The surface that this binder covered ran along the helices at the far end of the target's chain and spilled onto neighbouring loops and strands. Acidic side chains were scattered across it, and between them lay nonpolar patches, a tryptophan and exposed backbone. It belonged to an SRPBCC domain-containing protein from a Leptospiraceae bacterium, and the design facing it was a 63-residue minibinder. Every structure here was predicted, and every verdict on binding came from a computed assessment of the interface, with nothing measured.

The target sequence was: MEKSQTLFRRADEIKDIEHVITVRASIVDAFEALTVPAIMDEWGGGPARVQARPNGRYSLWDGDVVGTVKEVEYPRLIVHSFREISWDDAYLDSIVTWTLEETERGTRITLQHTGLPTRRLREIHDEMWAESFLGPLKVHLEGS

The binder began as: MFSFIRWAKNFLRFLWLNRSNPSEAAEELRAIRIKRLEEYQREYYDDPEFREIYEEIQRLLAA

Predicted starting complex, target first:
């Protein structure tokens, strides 16, 4: 069914995903929980592969999600591409940006996911990030 | 599309990792994911791989 949204031309009407969480853990612990495969395997990001350097491999959940690392600024930034292996080949890879900032009580983690090809995929991934990734990550980082 | 099999495996692992003395945050997340599991059961229970994982989740929740 054609939607009235097809009459809009502004990219800002298809909003990117952003999540901000705080964790009671050091910035180094948070960064490693996002980039060290053995740790990611512990909390639920795995089986993972992450080579935290430009052009390094990135994958989650035994290759269901794959990408390439684009940028790393230890321990504050990692940027990687993102696609589910099941996506239509016509879809371009999306981009995920992780920004970490020290706070008085721990670390603020900001996830930004841009370039998702459809509103439906954006809505699905918004829920996926919260329930299957960030929630378990926070539980892990704060559970000791 | 996000795989419902992957979602279920992820939840099973989460329950296993947090089975002993779960934090308040872990209990809160579990409650949210149980509601999502009910939605997935209604849609995917006839998939034998999903059904097997679902039954294992139920065994952990019952323990």
């Amino acid at each position: 069914m054609e939607k009235s949204q097809t009459l809009f031309r502004r990219a800002d009407e298809i909003k990117d995903i952003e999540h901000v969480i705080t964790v009671r853990a050091s910035i180094v612990d948070a960064f490693e929980a996002l980039t060290v495969p053995a740790i990611m395997d512990e909390w639920g990001g795995g089986p993972a592969r992450v080579q935290a350097r430009p052009n390094g491999r990135y994958s989650l959940w035994d290759g269901d999600v794959v990408g390439t690392v684009k940028e790393v600024e230890y321990p504050r930034l990692i940027v990687h591409s993102f696609r589910e292996i099941s996506w239509d080949d016509a879809y371009l890879d999306s981009i995920v940006t992780w920004t970490l900032e020290e706070t008085e009580r721990g670390t603020r983690i900001t996830l930004q996911h841009t370039g998702l090809p459809t509103r439906r995929l954006r809505e699905i991934h918004d829920e996926m990030w919260a329930e299957s990734f960030l929630g378990p990550l926070k539980v892990h980082l704060e559970g000791s | 599309m996000f795989s419902f099999i992957r979602w279920a495996k992820n939840f099973l692992r989460f329950l296993w990792l947090n089975r002993s003395n779960p934090s308040e945050a872990a209990e809160e997340l579990r409650a949210i994911r149980i509601k999502r599991l009910e939605e997935y059961q209604r849609e995917y229970y006839d998939d034998p791989e999903f059904r097997e994982i679902y039954e294992e989740i139920q065994r952990l929740l019952a323990a």

The binder met the target through its opening loop and two helices. In each round, a script made several swaps in the baseline, the best design up to that point.

Round one tried Ser3Lys + Leu29Val, and the result was expected to be a much weaker binder. The binder's Leu29 had rested against target Gly135 and Pro136, while Ser3 had no lasting partner. A shorter valine may have fallen short of that patch, but the variant could not be placed reliably, so its contacts were unknown.

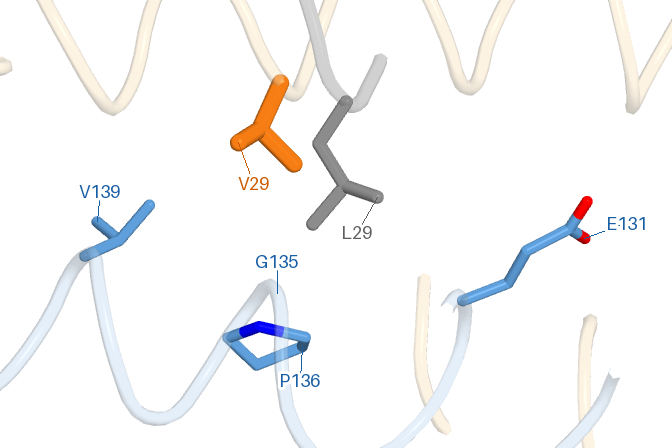
Leu29Val is shown near target Gly135, Pro136 and Val139, with the old side chain gray, the new one orange and target residues blue. Each close-up shows one of several predicted models, with close polar atoms joined by dashes; the discussion ignores those that don't recur across predictions.

Phe2Tyr + Phe14Tyr, in round two, gave a weaker predicted binder. Both rings had occupied nonpolar sites, Phe2 against target Ile124 and Met128, and Phe14 against target Pro136 and Val139. Burying a hydroxyl without a partner is costly, which might explain the loss, though no dependable complex emerged.

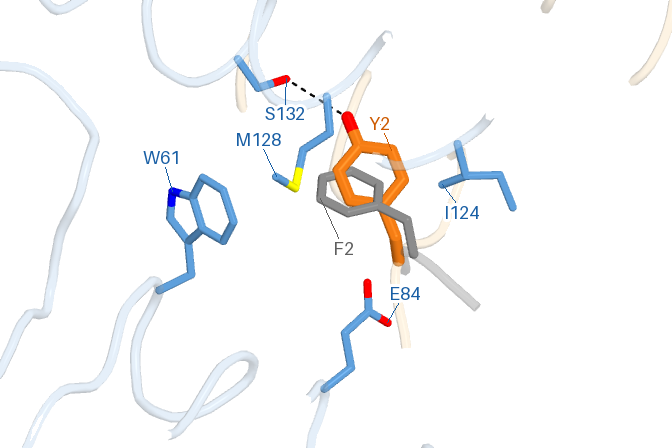
Phe2Tyr appears with target Glu84, Ile124 and Met128.

Round three, Asn10Lys + Ala26Gly, was also expected to yield a weaker binder. In the first helix, Asn10 had hydrogen-bonded to the backbone of target Gly44 and Ser132, and in the second, Ala26 had touched target Val139. The new arrangement was uncertain. Lysine may have fitted poorly, or glycine may have loosened its helix.

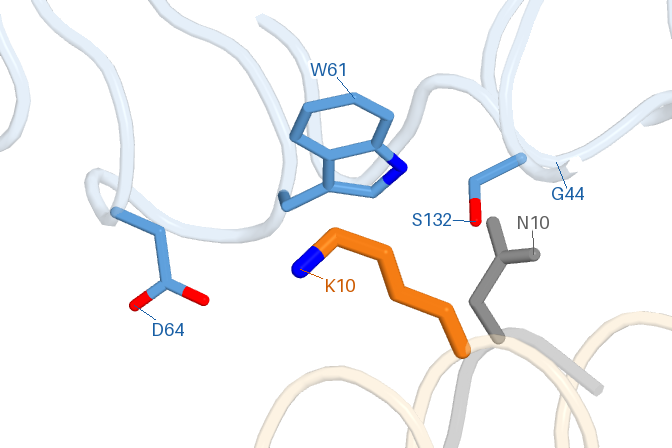
Asn10Lys is drawn among target Gly44, Trp61, Asp64 and Ser132.

With Asn10Gly + Leu17Ala in round four, the prediction was again a weaker binder. Glycine removed Asn10's hydrogen-bonding amide, and alanine shortened a leucine that had only grazed target Glu42 and Trp43. The trimmed helix found no clear position on the target.

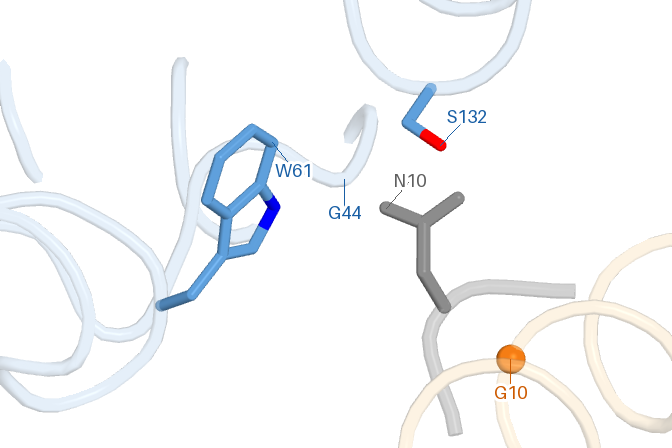
Asn10Gly is seen beside target Gly44, Trp61 and Ser132.

Round five combined Phe2Glu + Arg6Phe + Ala26Val + Arg36Ala and was expected to make a weaker binder. Arg6 had formed salt bridges with target Asp64 and Glu84, and Arg36 with target Glu127 and Glu131. No new contacts could be trusted, but removing positive charge while adding a glutamate plausibly suited this acidic surface badly.

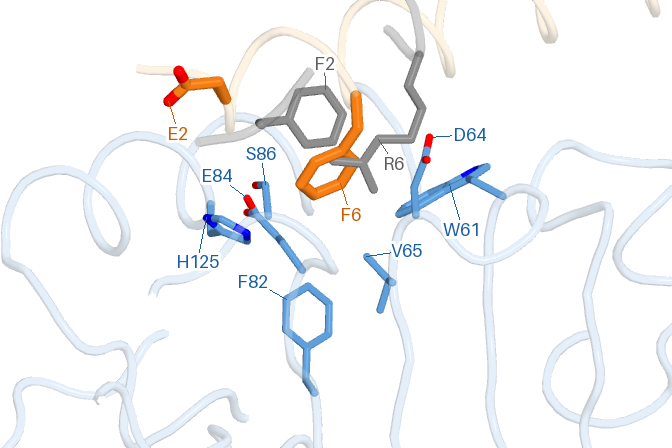
Arg6Phe and Phe2Glu are shown with target Trp61, Asp64, Glu84 and Ser86.

Phe2Met + Leu17Lys + Leu29Lys + Arg36Met followed in round six, giving a far weaker predicted binder. Methionine could not keep Arg36's salt bridges, and Lys29 brought charge where leucine had covered target Gly135 and Pro136. Either could have hurt, although the variant's placement remained unresolved.

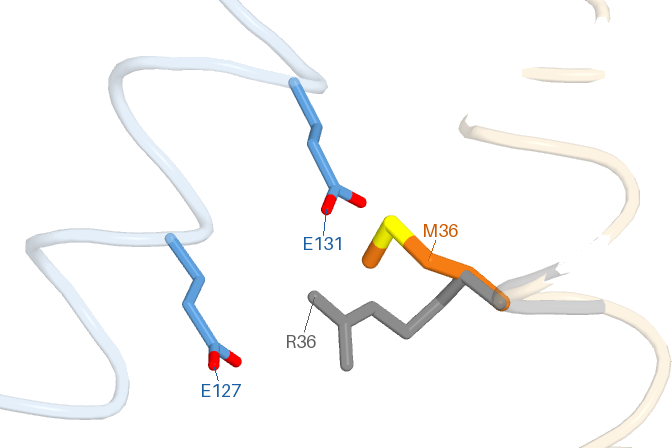
Arg36Met appears near target Glu127 and Glu131, with the variant overlaid on the baseline's pose.

From round seven, Phe2Trp + Leu17Tyr + Ala26Gly + Arg36Asp, a much weaker binder was expected. Aspartate reversed the charge facing target Glu127 and Glu131, so repulsion was a reasonable suspect. Without a credible complex, the larger rings and the glycine could not be excluded.

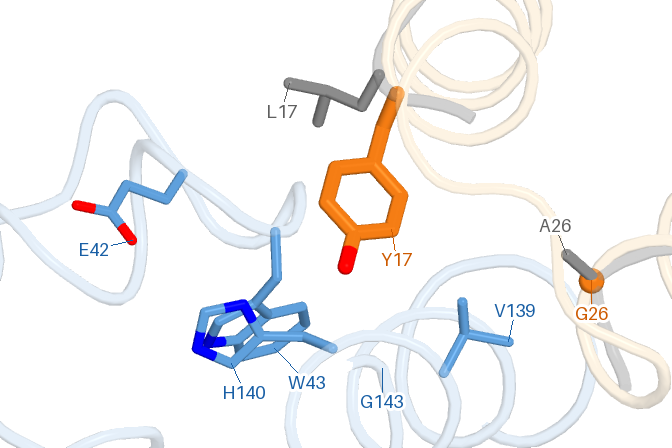
Leu17Tyr and Ala26Gly are superimposed on the baseline's pose beside target Glu42, Trp43 and Val139.

Round eight paired Phe2Tyr + Leu29Ile, and the forecast was a far weaker binder. Isoleucine is as nonpolar as leucine but branches closer to the backbone, so shape may have mattered over target Gly135 and Pro136. The tyrosine confounded that reading, and the binding geometry was unclear.

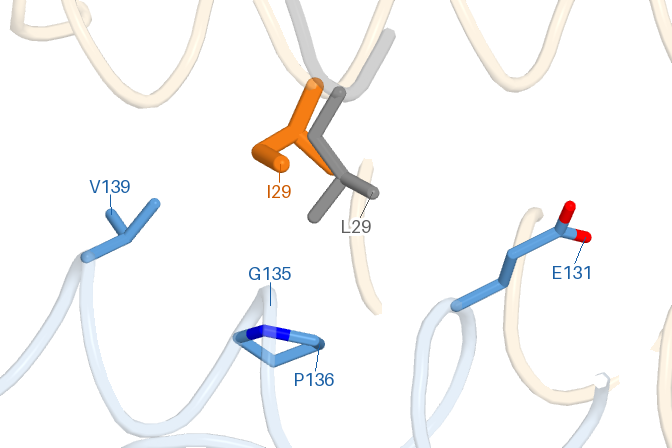
Leu29Ile is drawn with target Glu131, Gly135, Pro136 and Val139.

Met1Asp + Trp7Phe, round nine, was expected to produce a weaker binder. Met1 had leaned on target Ile124, with a backbone hydrogen bond to Ser86, while Trp7 had only brushed target Glu131 and Ser132. The variant settled nowhere convincingly, perhaps because aspartate traded nonpolar contact for negative charge near target Glu84.

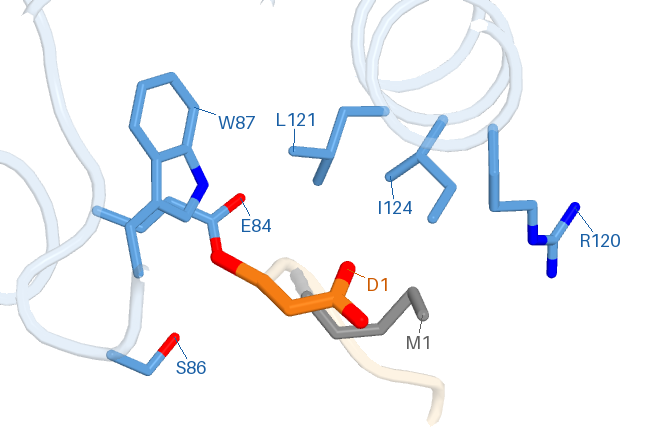
Met1Asp is shown among target Glu84, Ser86, Arg120 and Ile124.

In round ten, Met1Leu + Leu17Ala + Asn18His + Leu29Phe led to a weaker predicted binder. Leu17 and Asn18 had been at the margin of the interface, and positions 1 and 29 stayed nonpolar. The old contacts offered no obvious explanation, and the new ones could not be established.

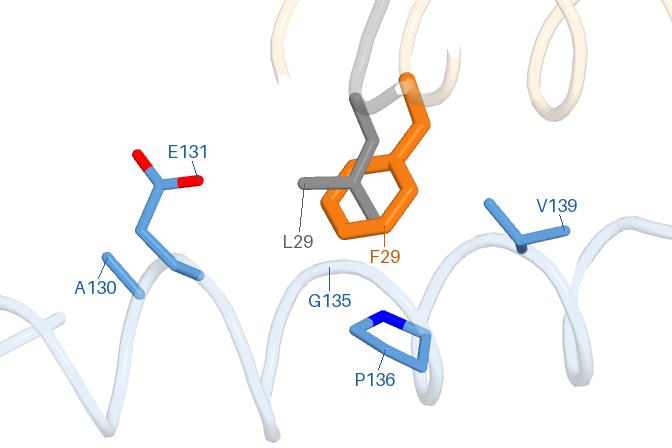
Leu29Phe appears beside target Glu131, Gly135, Pro136 and Val139.

Round eleven made Ser3Gln + Arg6Lys + Leu17His + Arg33Ala, and a much weaker binder was expected. Alanine gave up Arg33's hydrogen bond to target Ser132, while lysine kept the charge at position 6 with a different shape. With no trustworthy placement, the loss could not be assigned to any one swap.

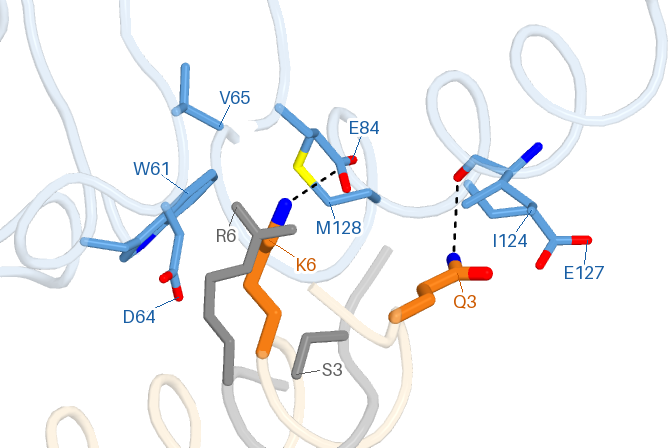
Arg6Lys and Ser3Gln are seen with target Trp61, Asp64, Glu84 and Met128.

For round twelve, Lys9Arg + Asn10Ala + Trp16Arg + Ile32Val, the prediction was a far weaker binder. Alanine lacked Asn10's amide, and valine shortened a side chain that had lain against target Glu131. Lys9 and Trp16 had made no consistent contact, so any effect there may have been indirect. This complex was also poorly defined.

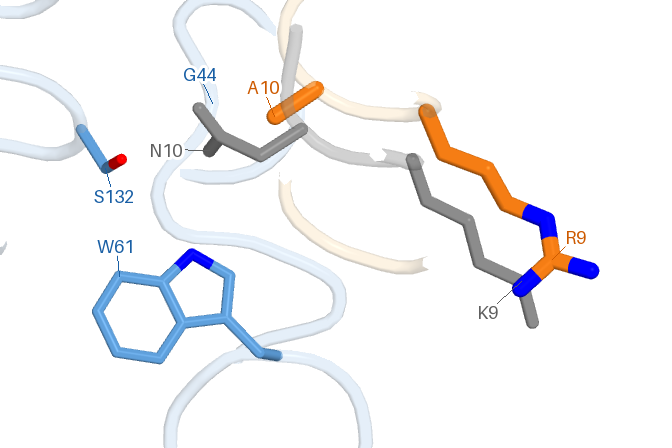
Asn10Ala and Lys9Arg are drawn with target Gly44, Trp61 and Ser132.

Round thirteen paired Asn10Leu + Leu29Tyr, and the result was expected to be a much stronger binder. Leu10 exchanged asparagine's hydrogen bonds for packing against target Trp61, while staying in touch with Ser132. Tyr29 still covered target Gly135 and Pro136, reached Val139, and hydrogen-bonded to the backbone of Glu131.

Leucine may have offered the tryptophan a nonpolar fit that lysine, glycine and alanine had not, and tyrosine supplied a hydroxyl that phenylalanine lacked, but neither swap was tested alone. Elsewhere, Arg33 gained a salt bridge to target Glu131, and Ala25 replaced Ala26 against target Val139. Met1's backbone bond to target Ser86 and Arg6's bridge to target Asp64 were lost. This design replaced the starting sequence as the baseline.

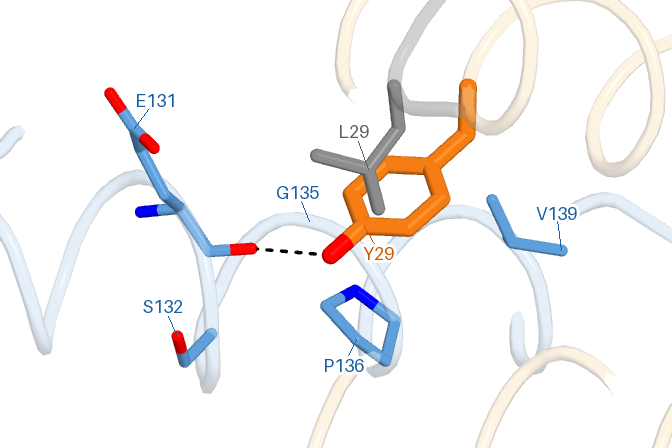
Leu29Tyr is shown with target Glu131, Gly135, Pro136 and Val139.

Arg13Gln + Arg33Ile, in round fourteen, gave a far weaker predicted binder than that baseline. Arg13 had hydrogen-bonded to the backbone of target Gly46, which glutamine merely skimmed, and Ile33 lost the salt bridge and packing with target Glu131. Arg6's bridge to target Glu84 and Trp7's hydrogen bond to target Glu131 also disappeared, suggesting a wider loosening of polar contacts. Neither swap was kept.

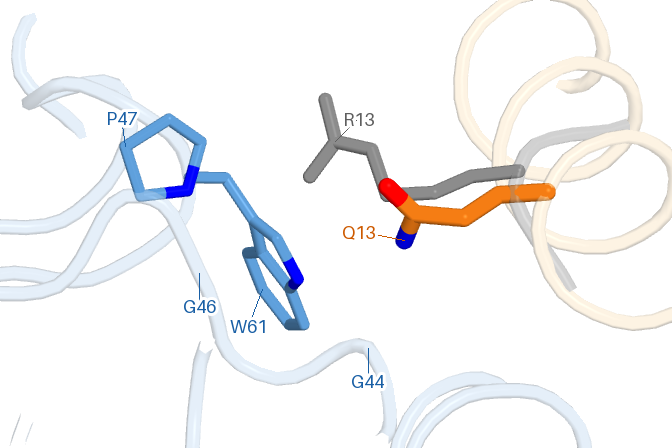
Arg13Gln appears near target Gly44, Gly46, Pro47 and Trp61.

Round fifteen combined Arg6Lys + Ala25Leu + Ile32Gln + Arg33Met, and a stronger binder was expected. Lys6 stayed against target Trp61 and bridged to Asp64 instead of Glu84. Where alanine had touched only target Val139, Leu25 also reached Lys138 and Glu142. Met33 kept the packing against target Glu131 without the salt bridge, Arg36 gained packing there, and position 32 had no stable contact before or after. The broader coverage by Leu25 was a plausible contributor, but the credit belonged to the group, and all four swaps entered the baseline.

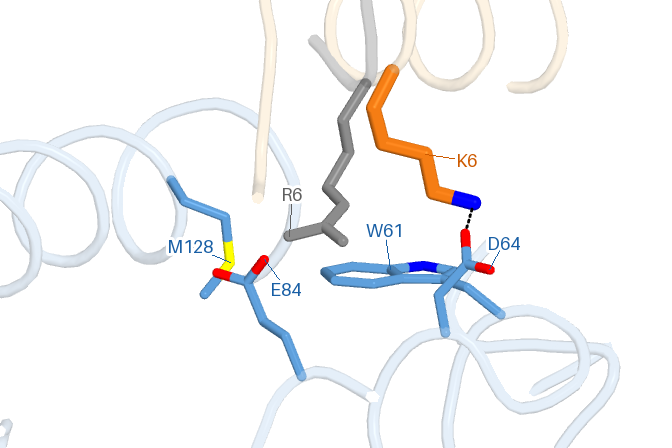
Arg6Lys is drawn among target Trp61, Asp64, Glu84 and Met128.

With Met1Trp + Leu17Gln + Met33Asn + Arg36Asn, round sixteen was expected to yield a much weaker binder. Trp1 kept a backbone bond to target Glu84 but lost the one to Ser86, along with methionine's packing against Arg120, Leu121 and Ile124. Leu17, by now resting on target Glu42 and Trp43, gave way to a glutamine bonded to the backbone of Asp41 and Glu42. Asn33 scarcely reached target Glu131, and Asn36 offered it a hydrogen bond in place of arginine's salt bridges. The new bonds apparently could not repay the lost packing and charge pairing, and the baseline stood.

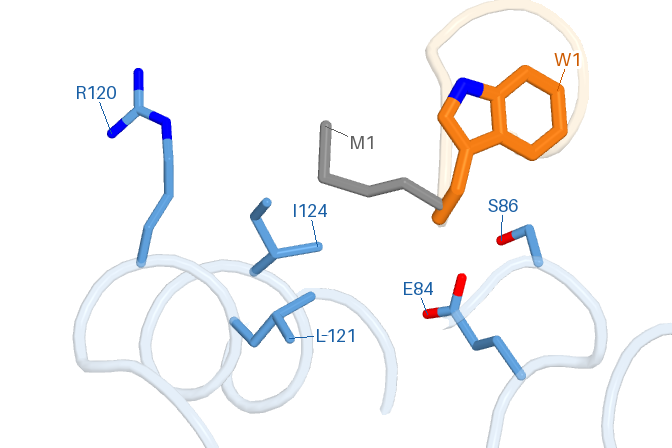
Met1Trp is seen beside target Glu84, Ser86, Arg120, Leu121 and Ile124.

Round seventeen tried Lys6Arg + Arg13Tyr + Phe14Arg + Leu25Gln, producing a far weaker predicted binder. Phe14 and Leu25 had both covered target Val139, and Arg13 had bonded to the backbone of target Asp41 and Gly46. The variant could not be positioned with confidence and was dropped. Because arginine had served at position 6 earlier, the other swaps seemed likelier causes.

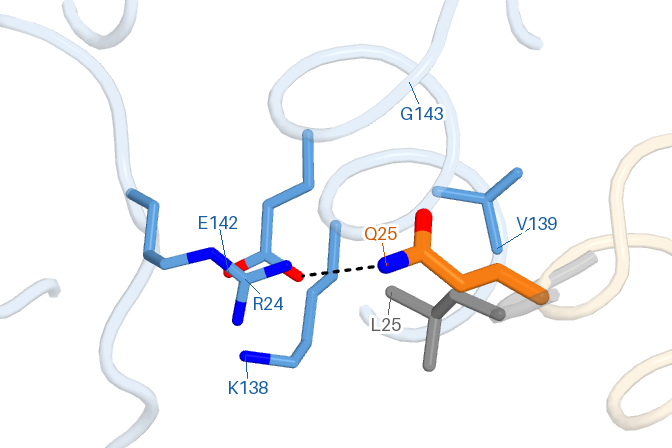
Leu25Gln is shown with target Lys138, Val139 and Glu142.

Phe4His + Lys35Val, in round eighteen, was expected to be about as strong a binder as the baseline. Neither position engaged the target steadily before or after, which probably explained the indifference. The swaps were not carried forward.

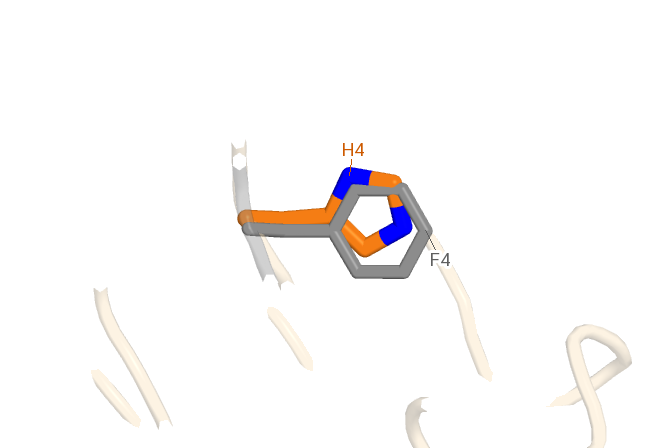
Phe4His appears with no target residue near enough to draw.

The best design was therefore the one from round fifteen, carrying Arg6Lys + Asn10Leu + Ala25Leu + Leu29Tyr + Ile32Gln + Arg33Met. Its interface was confidently modelled, and it was expected to be a much stronger binder than the start.

Its sequence was: MFSFIKWAKLFLRFLWLNRSNPSELAEEYRAQMIKRLEEYQREYYDDPEFREIYEEIQRLLAA

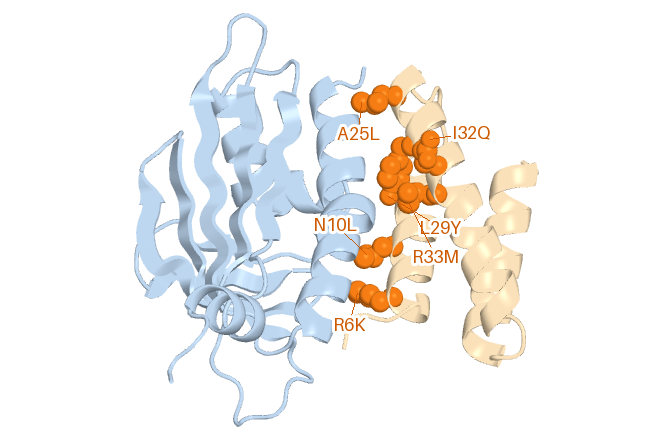
The whole final complex is shown with the target pale blue, the binder pale orange and the side chains that differ from the start as orange spheres.

So what did this target want? Swaps always came in groups, so each preference was an inference. The predictions favored well-fitted nonpolar side chains: the binder's Met1 and Phe2 around target Ile124, Leu10 on target Trp61, Leu17 by target Trp43, and Phe14 and Leu25 around target Val139. At binder position 29 they favored tyrosine, covering target Gly135 and Pro136 while bonding to nearby backbone, and at 33 a chain long enough to lie against target Glu131, to which the binder's Trp7 also bonded.

They also favored positive charge at binder positions 6 and 36, facing target Asp64 or Glu84 and target Glu127 and Glu131 respectively, with the binder's Arg13 reaching exposed backbone. They disfavored combinations that put acids against this acidic surface, placed glycine in the helices, removed Arg13 or Arg36, or gave the nonpolar anchors charged or amide side chains.